# A nanobody against a bacterial DUF1801 domain-containing protein

The target is a bacterial protein containing a DUF1801 domain, and the sequence used here may cover only one domain of it.

Target sequence: MSPAPQPHIPEVEAWFATTGDREPDLRAVDALIREHAPHLRPAMSGDMIGYGLIDYRPRSAKETRQLPILSLANQKRHMSLYACAVIDGEYVAELYADRLGSVSCGKSCIRFTRADRLDQAGLAEMLATIDERYARGDTLYG

The binder is a nanobody (VHH) of 114 residues.

Starting sequence: QVQLQESGGGLVQAGGSLRLSCAASGSISSSFYVGWYRQAPGKQREFVAISKGSTRPYAGSVKGRFTISRDNAKNTVYLQMNSLEPEDTAVYYCNVSRGFLSYWGQGTQVTVSA

Computed backbone of the complex, before any changes:
């Protein structure tokens, strides 16, 4: 067995405690994100783990919000990896849709019922692409 | 849109207790992720307790002393704080989240004197 990844901050660890039977799957995807997108630092964003939180101020809002480039969610009927990164006018998740495994893929949302339904190689490439663009300072929101 | 209003803060001597309330303007179901956070002067906001379904994790520094609970019929979240210490002095914030939606209250001051 590979060594466990470094512990998350207490808030994120508390979040994992709320995920029940899905905890192993969610931790497996989190580990891939941390391995292949290490510049996207994790923190809680609402009821999801956000990776790569950036400051964002919607045009009509008076306050800055933090929005993640990636979000890992535990939802009623499935788990989701949201990837809001846009490259050359296309969501990166759409560019990789054929290579993500036996999963449901929308524009910016990868829905899965088990981590072993994801294609790890395809997901790793998508994550690394996002991480590289983020690390060099590219604008990733569309 | 959900608006949140905290209450129940105040001045208390070390060893005392307070019960914080967070009233929501809209319906809060068991599917909502709710939590209490706190921020002392000059520090970053920190996690205190969260509740989702039947699971209620706590920060290590408050475990065994604080209890989060909720009354969904009243759209209210509570934080019972026992055995208070001066280090618990902070503004306490309520948070309610579901998906991308996250709502914060304005905070209530808790001051624990030695």
């Amino acid at each position: 067995m590979s060594p466990a990844p470094q512990p998350h901050i207490p808030e994120v660890e508390a979040w994992f405690a709320t995920t029940g039977d899905r905890e192993p799957d969610l931790r497996a995807v989190d580990a891939l994100i941390r391995e292949h997108a290490p510049h996207l630092r994790p923190a809680m964003s609402g009821d999801m783990i956000g990776y790569g939180l950036i400051d964002y101020r919607p045009r009509s809002a008076k306050e800055t919000r933090q929005l993640p480039i990636l979000s890992l969610a535990n939802q009623k009927r499935h788990m989701s990896l949201y990837a809001c990164a846009v490259i050359d006018g296309e969501y990166v998740a759409e560019l990789y849709a054929d290579r993500l495994g036996s999963v449901s893929c929308g524009k910016s949302c990868i829905r899965f019922t088990r981590a072993d339904r994801l294609d790890q190689a395809g997901l790793a490439e998508m994550l690394a692409t996002i991480d590289e663009r983020y690390a060099r300072g590219d604008t990733l929101y569309g | 849109q959900v608006q949140l209003q905290e209450s129940g803060g105040g001045l208390v001597q070390a060893g005392g207790s307070l019960r914080l309330s967070c009233a929501a303007s809209g319906s809060i179901s068991s599917s909502f992720y709710v939590g209490w956070y706190r921020q002392a002067p000059g520090k970053q906001r920190e996690f205190v307790a969260i509740s989702k379904g039947s699971t209620r994790p706590y920060a290590g520094s408050v475990k065994g002393r604080f209890t989060i609970s909720r009354d969904n019929a009243k759209n209210t979240v509570y934080l019972q704080m026992n055995s208070l210490e001066p280090e618990d002095t902070a503004v306490y914030y309520c948070n309610v989240s579901r998906g991308f939606l996250s709502y914060w209250g304005q905070g209530t001051q808790v001051t624990v004197s030695a």

Residues are numbered sequentially along each chain, without an antibody numbering scheme. All structures here are computed, so every effect on binding is a prediction and none is a measurement.

The site combines a helical face of the target, including E11, A14, W15 and T18, with the G46–D47 loop and nearby strand residues. At the start, binder framework residues Y37 and F47 meet the helix around E11, while K52, T55 and P57 of CDR2 gather at T18. In CDR1, Y33 lies against the target's W15 and D47. CDR3 contributes S97 against target G46, a backbone hydrogen bond from G99 to D47, and F100 against M48 and Y82.

Each candidate is compared with the template, meaning the best design so far. All replacements are in the binder.

## CDR3 at the loop and CDR2 at the helix

With S97H, predicted binding is much weaker. The template's small CDR3 serine rests against target G46, whereas the histidine candidate has no reliably modelled placement on the target. Glycine has no side chain, so its neighbours can come very close to the backbone, and an imidazole ring may need more room than this approach leaves.

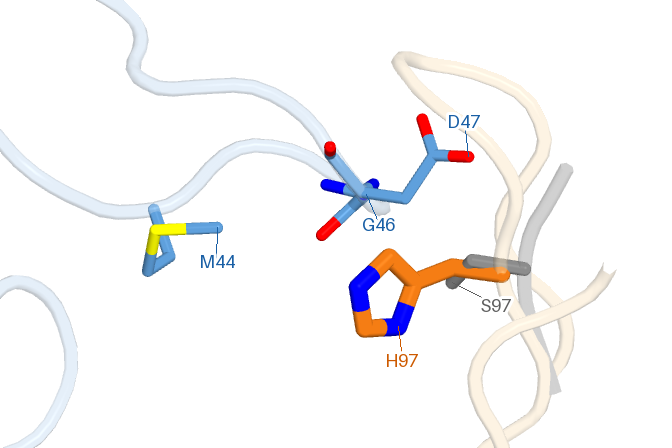
S97H overlaid on the template's pose near target M44, G46 and D47, with the old side chain in gray, the new one in orange and target residues in blue. Throughout, dashed lines are the polar contacts of just the one model drawn; the description keeps to bonds found in a majority of the models.

S102Q, further along CDR3, is expected to hurt badly. The serine only grazes target G46, yet with glutamine the model cannot settle on a bound arrangement. So faint a contact does little to explain the loss, though a longer side chain might crowd the target loop or disturb the shape of CDR3.

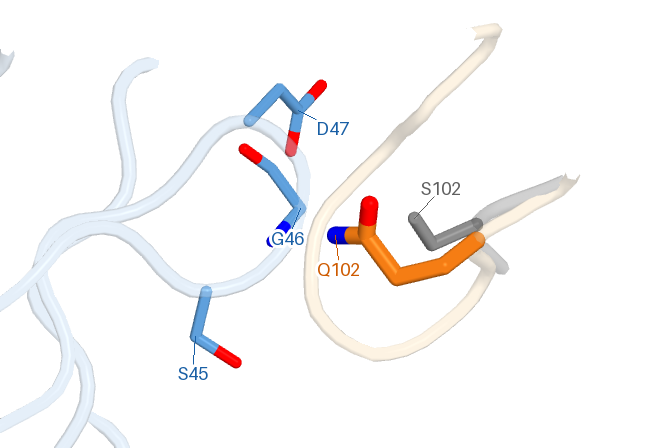
S102Q overlaid on the template's pose, beside target S45, G46 and D47.

The CDR2 replacement K52Y comes out far behind in the prediction. Lysine lies against target T18, and no dependable complex emerges with tyrosine. A flexible lysine chain can bend around a helix surface, something a large, rigid phenol ring may be unable to do here.

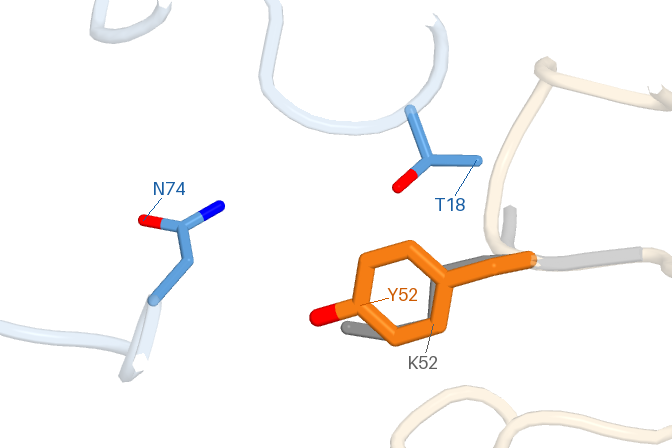
K52Y placed on the template's pose, with target T18 and N74.

For S97Y, predicted affinity decreases sharply. The serine's close fit against target G46 gives way to an uncertain binding position. Tyrosine keeps a hydroxyl but carries it on a bulky ring, so the result agrees with the idea that space is limited here.

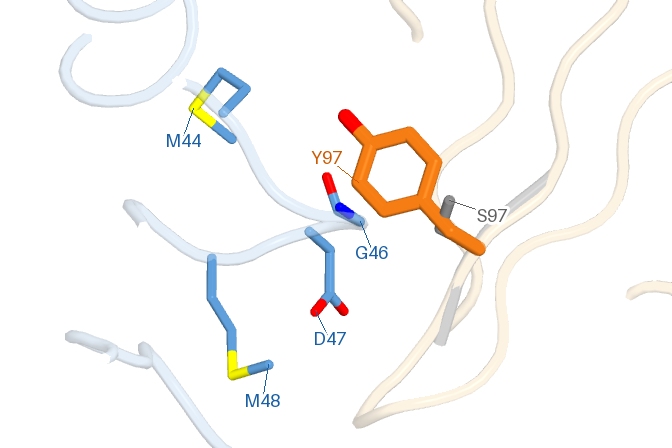
S97Y overlaid on the template's pose, with target M44, G46, D47 and M48.

K52I makes the modelled interaction much weaker. Isoleucine might seem a fair substitute for the hydrocarbon part of lysine that meets target T18, but the candidate finds no convincing pose. It branches next to the backbone and lacks a polar tip, and either difference could matter.

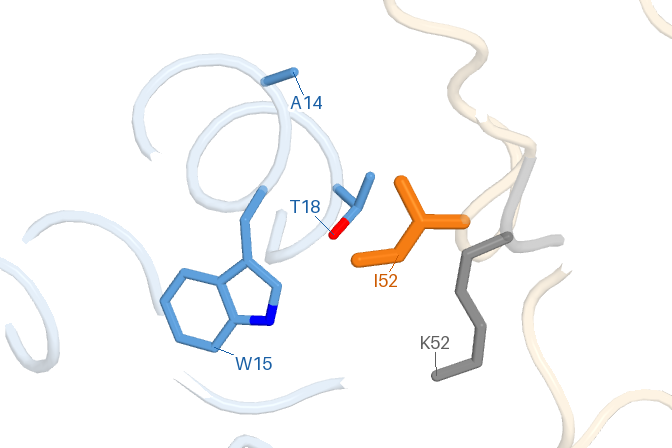
K52I placed on the template's pose, near target A14, W15 and T18.

## CDR1 and the edge of the site

S31D is expected to help, and this candidate becomes the template. Neither serine nor aspartate at this CDR1 position holds a consistent contact with the target in this comparison, so the contacts leave the gain unexplained. The added negative charge could act at a distance or influence the conformation of CDR1.

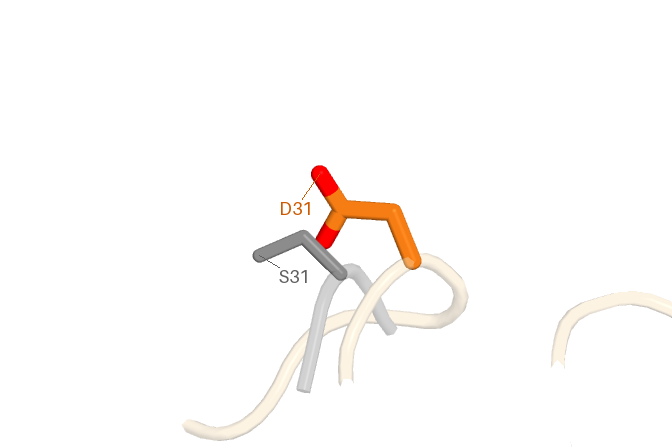
S31D, with no target residue close enough to be drawn.

## Along the CDR2 and CDR3 contacts

On the template carrying D31, S102Y falls far behind in the prediction. The serine's glancing contact with target G46 is replaced by a complex too uncertain to interpret. Glutamine and tyrosine differ in chemistry but both exceed serine in size, which suggests that this position needs to stay small.

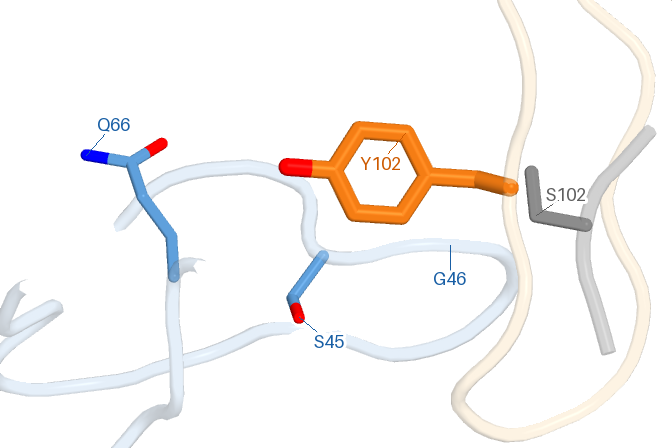
S102Y with target S45, G46 and Q66.

Predicted affinity decreases steeply with P57W. In the template, this CDR2 proline sits against A14, A17 and T18 of the target helix, while the tryptophan candidate has no trustworthy pose. A compact ring suits a surface of short side chains. Tryptophan probably overfills the space, and it also removes proline's restraint on the backbone.

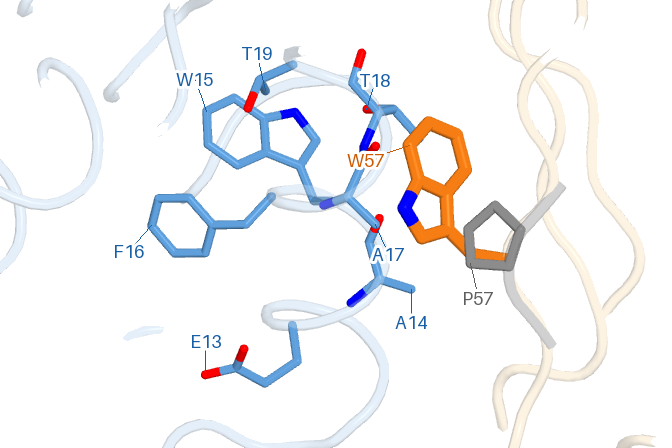
P57W overlaid on the template's pose, along target residues E13 to T19.

K52T is expected to hurt severely. The lysine contact with target T18 again gives way to an unresolved binding arrangement. Threonine is small and polar, so excess bulk or greasiness cannot account for every loss at this position. It does share isoleucine's branching near the backbone, and it has much less reach than lysine.

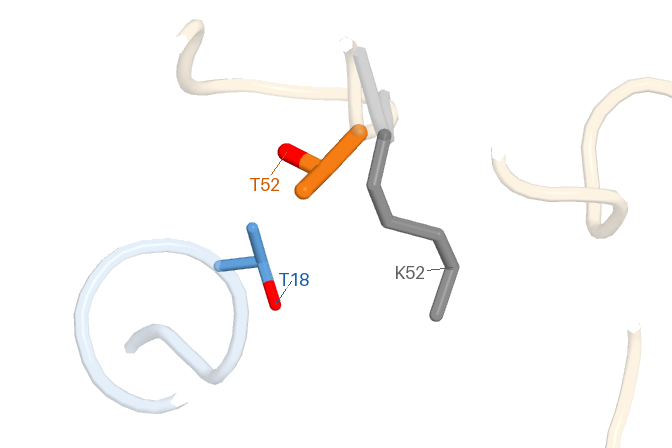
K52T placed on the template's pose, next to target T18.

With S97E, the modelled interaction gets far weaker. Serine in this template touches both G46 and D47 of the target, and glutamate yields no credible placement. Its carboxylate could be repelled by D47, but histidine and tyrosine also lose heavily, making size the simplest shared explanation.

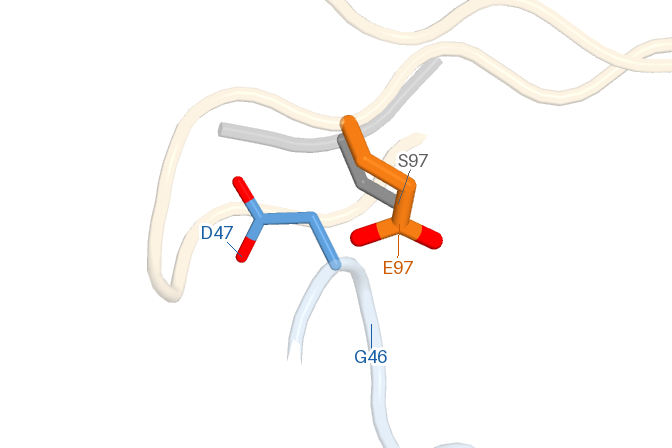
S97E overlaid on the template's pose, beside target G46 and D47.

## Between the helix and D47

Y33L in CDR1 comes out ahead in the prediction and joins D31 in the template. Tyrosine contacts target W15 and D47, whereas leucine keeps only D47. Elsewhere, binder I50 gains packing against target A14. The smaller side chain may let the nanobody settle more closely onto the helix, which would make the W15 contact worth giving up.

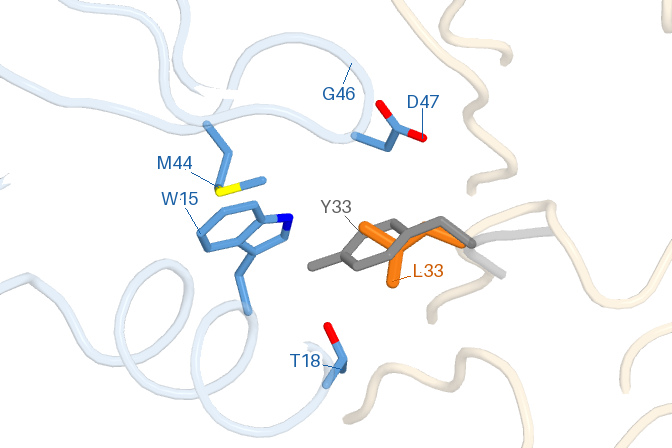
Y33L among target W15, T18, M44, G46 and D47.

## CDR2 around A17 and T18

Together, I50S and T55I leave predicted binding about the same, and the template stays. Serine at 50 only brushes target A14, where isoleucine sits firmly. Isoleucine at 55 turns threonine's faint contacts with target A17 and T18 into proper packing. Binder Y37 also loses its hydrogen bond to target E11. Gains and losses may cancel, but the pair does not reveal either replacement's own effect.

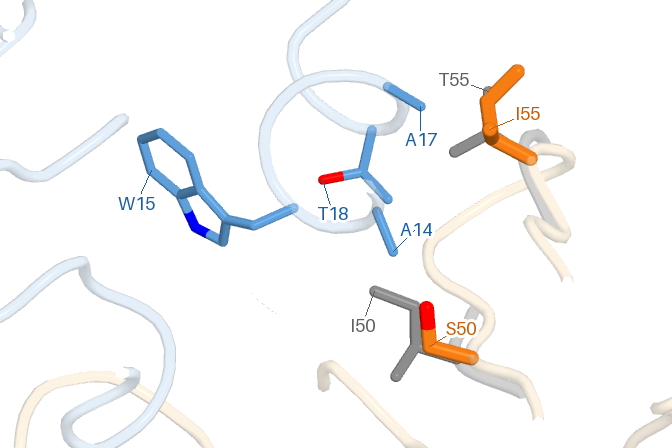
I50S and T55I with target A14, W15, A17 and T18.

T55R makes little difference to predicted affinity and is not kept. Arginine lies against target T18, which threonine touches only lightly, and binder K52 gains a salt bridge to target D47. The cost of ordering long side chains and stripping water from their charges may offset these additions. A new salt bridge is therefore not enough to identify a better design.

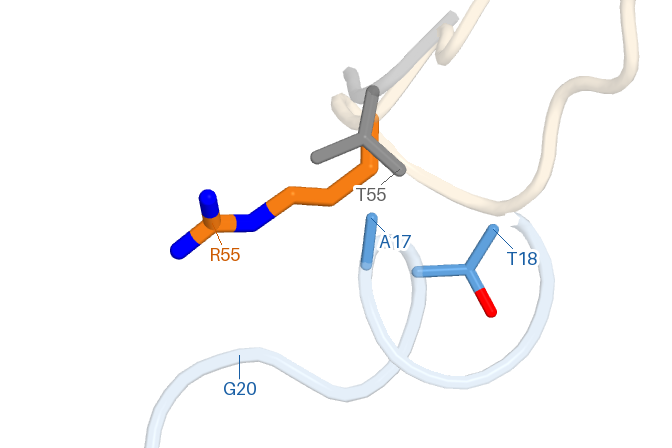
T55R near target A17, T18 and G20.

The pair K52H and T55S finishes level with the template in the prediction, so neither is carried forward. Histidine preserves lysine's contact with target T18. Serine at 55 improves on threonine's light touch, meeting T18 and hydrogen bonding to the backbone of target A17. Lysine is thus replaceable in this setting. Histidine may offer polarity and reach without tyrosine's length or the early branching of isoleucine and threonine, although T55S or the changed template could be compensating.

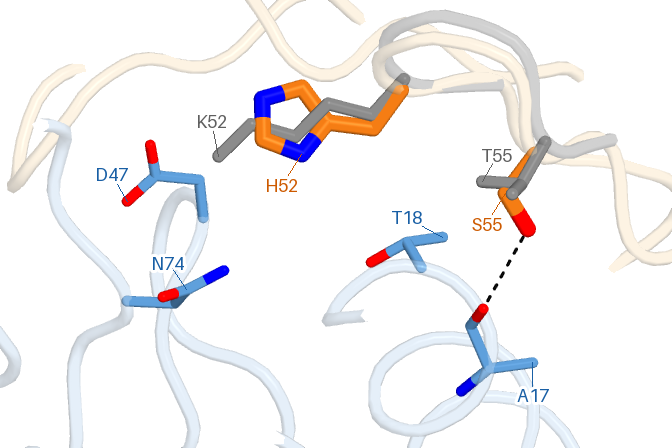
K52H and T55S with target A17, T18, D47 and N74.

## Around D47 and away from the contact surface

R98S in CDR3 leaves the modelled interaction essentially unchanged, and the template keeps arginine. Both side chains make only marginal contact with target D47. Although arginine and aspartate carry opposite charges, they form no salt bridge here, which may be why removing the positive charge costs so little.

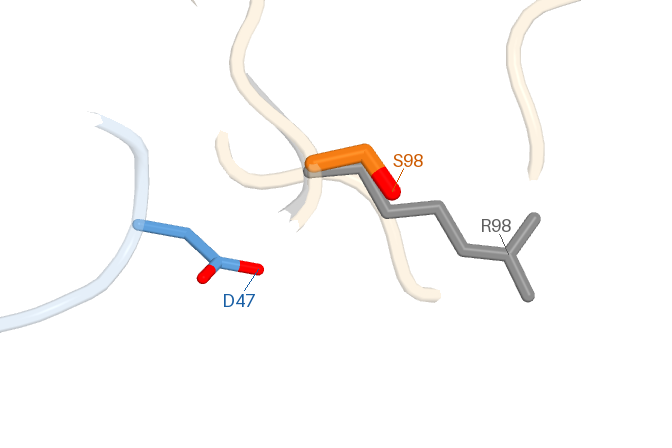
R98S beside target D47.

For L33I, predicted binding is far weaker. Leucine rests against target D47, but its isomer produces no well-defined complex. The two have the same size and similar hydrophobicity, so shape is the likely cause. Isoleucine branches at the first side-chain carbon, while both leucine and the original tyrosine leave that carbon unbranched.

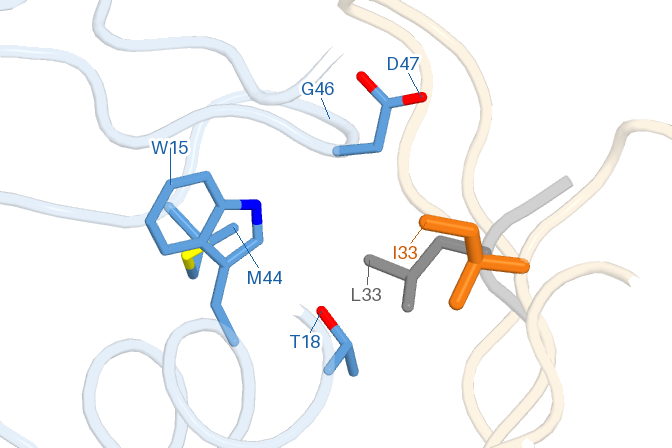
L33I among target W15, T18, M44, G46 and D47.

Predicted affinity increases with Y58M and R98E together, and both enter the template. At CDR2 position 58, neither tyrosine nor methionine keeps a regular target contact. Glutamate at 98 only skims target D47, as arginine does. Meanwhile, binder Y37 loses both its hydrogen bond and its packing with target E11. These contacts do not explain the gain, and neither replacement can be credited alone.

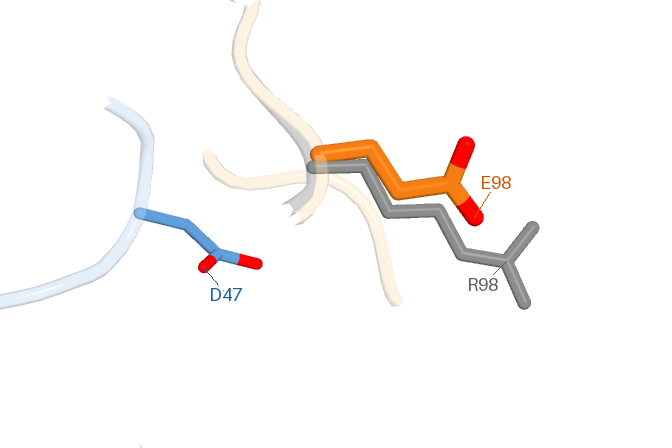
R98E beside target D47.

## The assembled interface

The best design overall carries S31D, Y33L, Y58M and R98E. Its predicted binding is much stronger than that of the starting nanobody, and its interface is modelled with confidence.

Final sequence: QVQLQESGGGLVQAGGSLRLSCAASGSISSDFLVGWYRQAPGKQREFVAISKGSTRPMAGSVKGRFTISRDNAKNTVYLQMNSLEPEDTAVYYCNVSEGFLSYWGQGTQVTVSA

In this complex, binder D31 forms a salt bridge with target K76. That offers a possible reason for the benefit of S31D, although the bridge is not a steady feature when the replacement first appears.

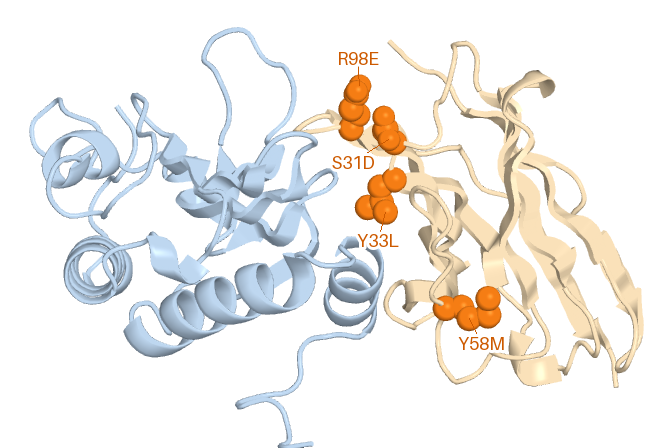
The whole final complex, with the target in pale blue, the binder in pale orange and side chains that differ from the start as orange spheres.

## What the predictions favor at this site

Along the target helix, the predictions favor close, largely nonpolar packing. Binder F47 covers target P10, E11 and A14, I50 meets A14 and T18, and P57 fits against A14, A17 and T18. Binder K52 and T55 complete the contact with T18. Lysine is the best-supported choice at 52, with histidine tolerated alongside T55S. Position 55 is more permissive, accepting arginine alone and isoleucine or serine in paired replacements, with no clear predicted gain.

At the target's G46–D47 loop, the models prefer small serines at binder positions 97 and 102, and leucine at 33. Binder G99 hydrogen bonds to D47 through its backbone, while the aromatic ring of F100 covers target M48 and Y82. F47, G99 and F100 are never replaced, so their importance is inferred from contacts alone. At the edge, an acidic residue at binder position 31 is favored and can pair with target K76. M58 and E98 are supported only as a pair.

The predictions argue against larger side chains at binder positions 97 and 102, tryptophan at 57, isoleucine at 33, and tyrosine, isoleucine or threonine at 52. Contacts from binder position 33 to target W15 and from Y37 to E11 appear expendable. A close fit to the helix and loop seems to matter more than adding contacts.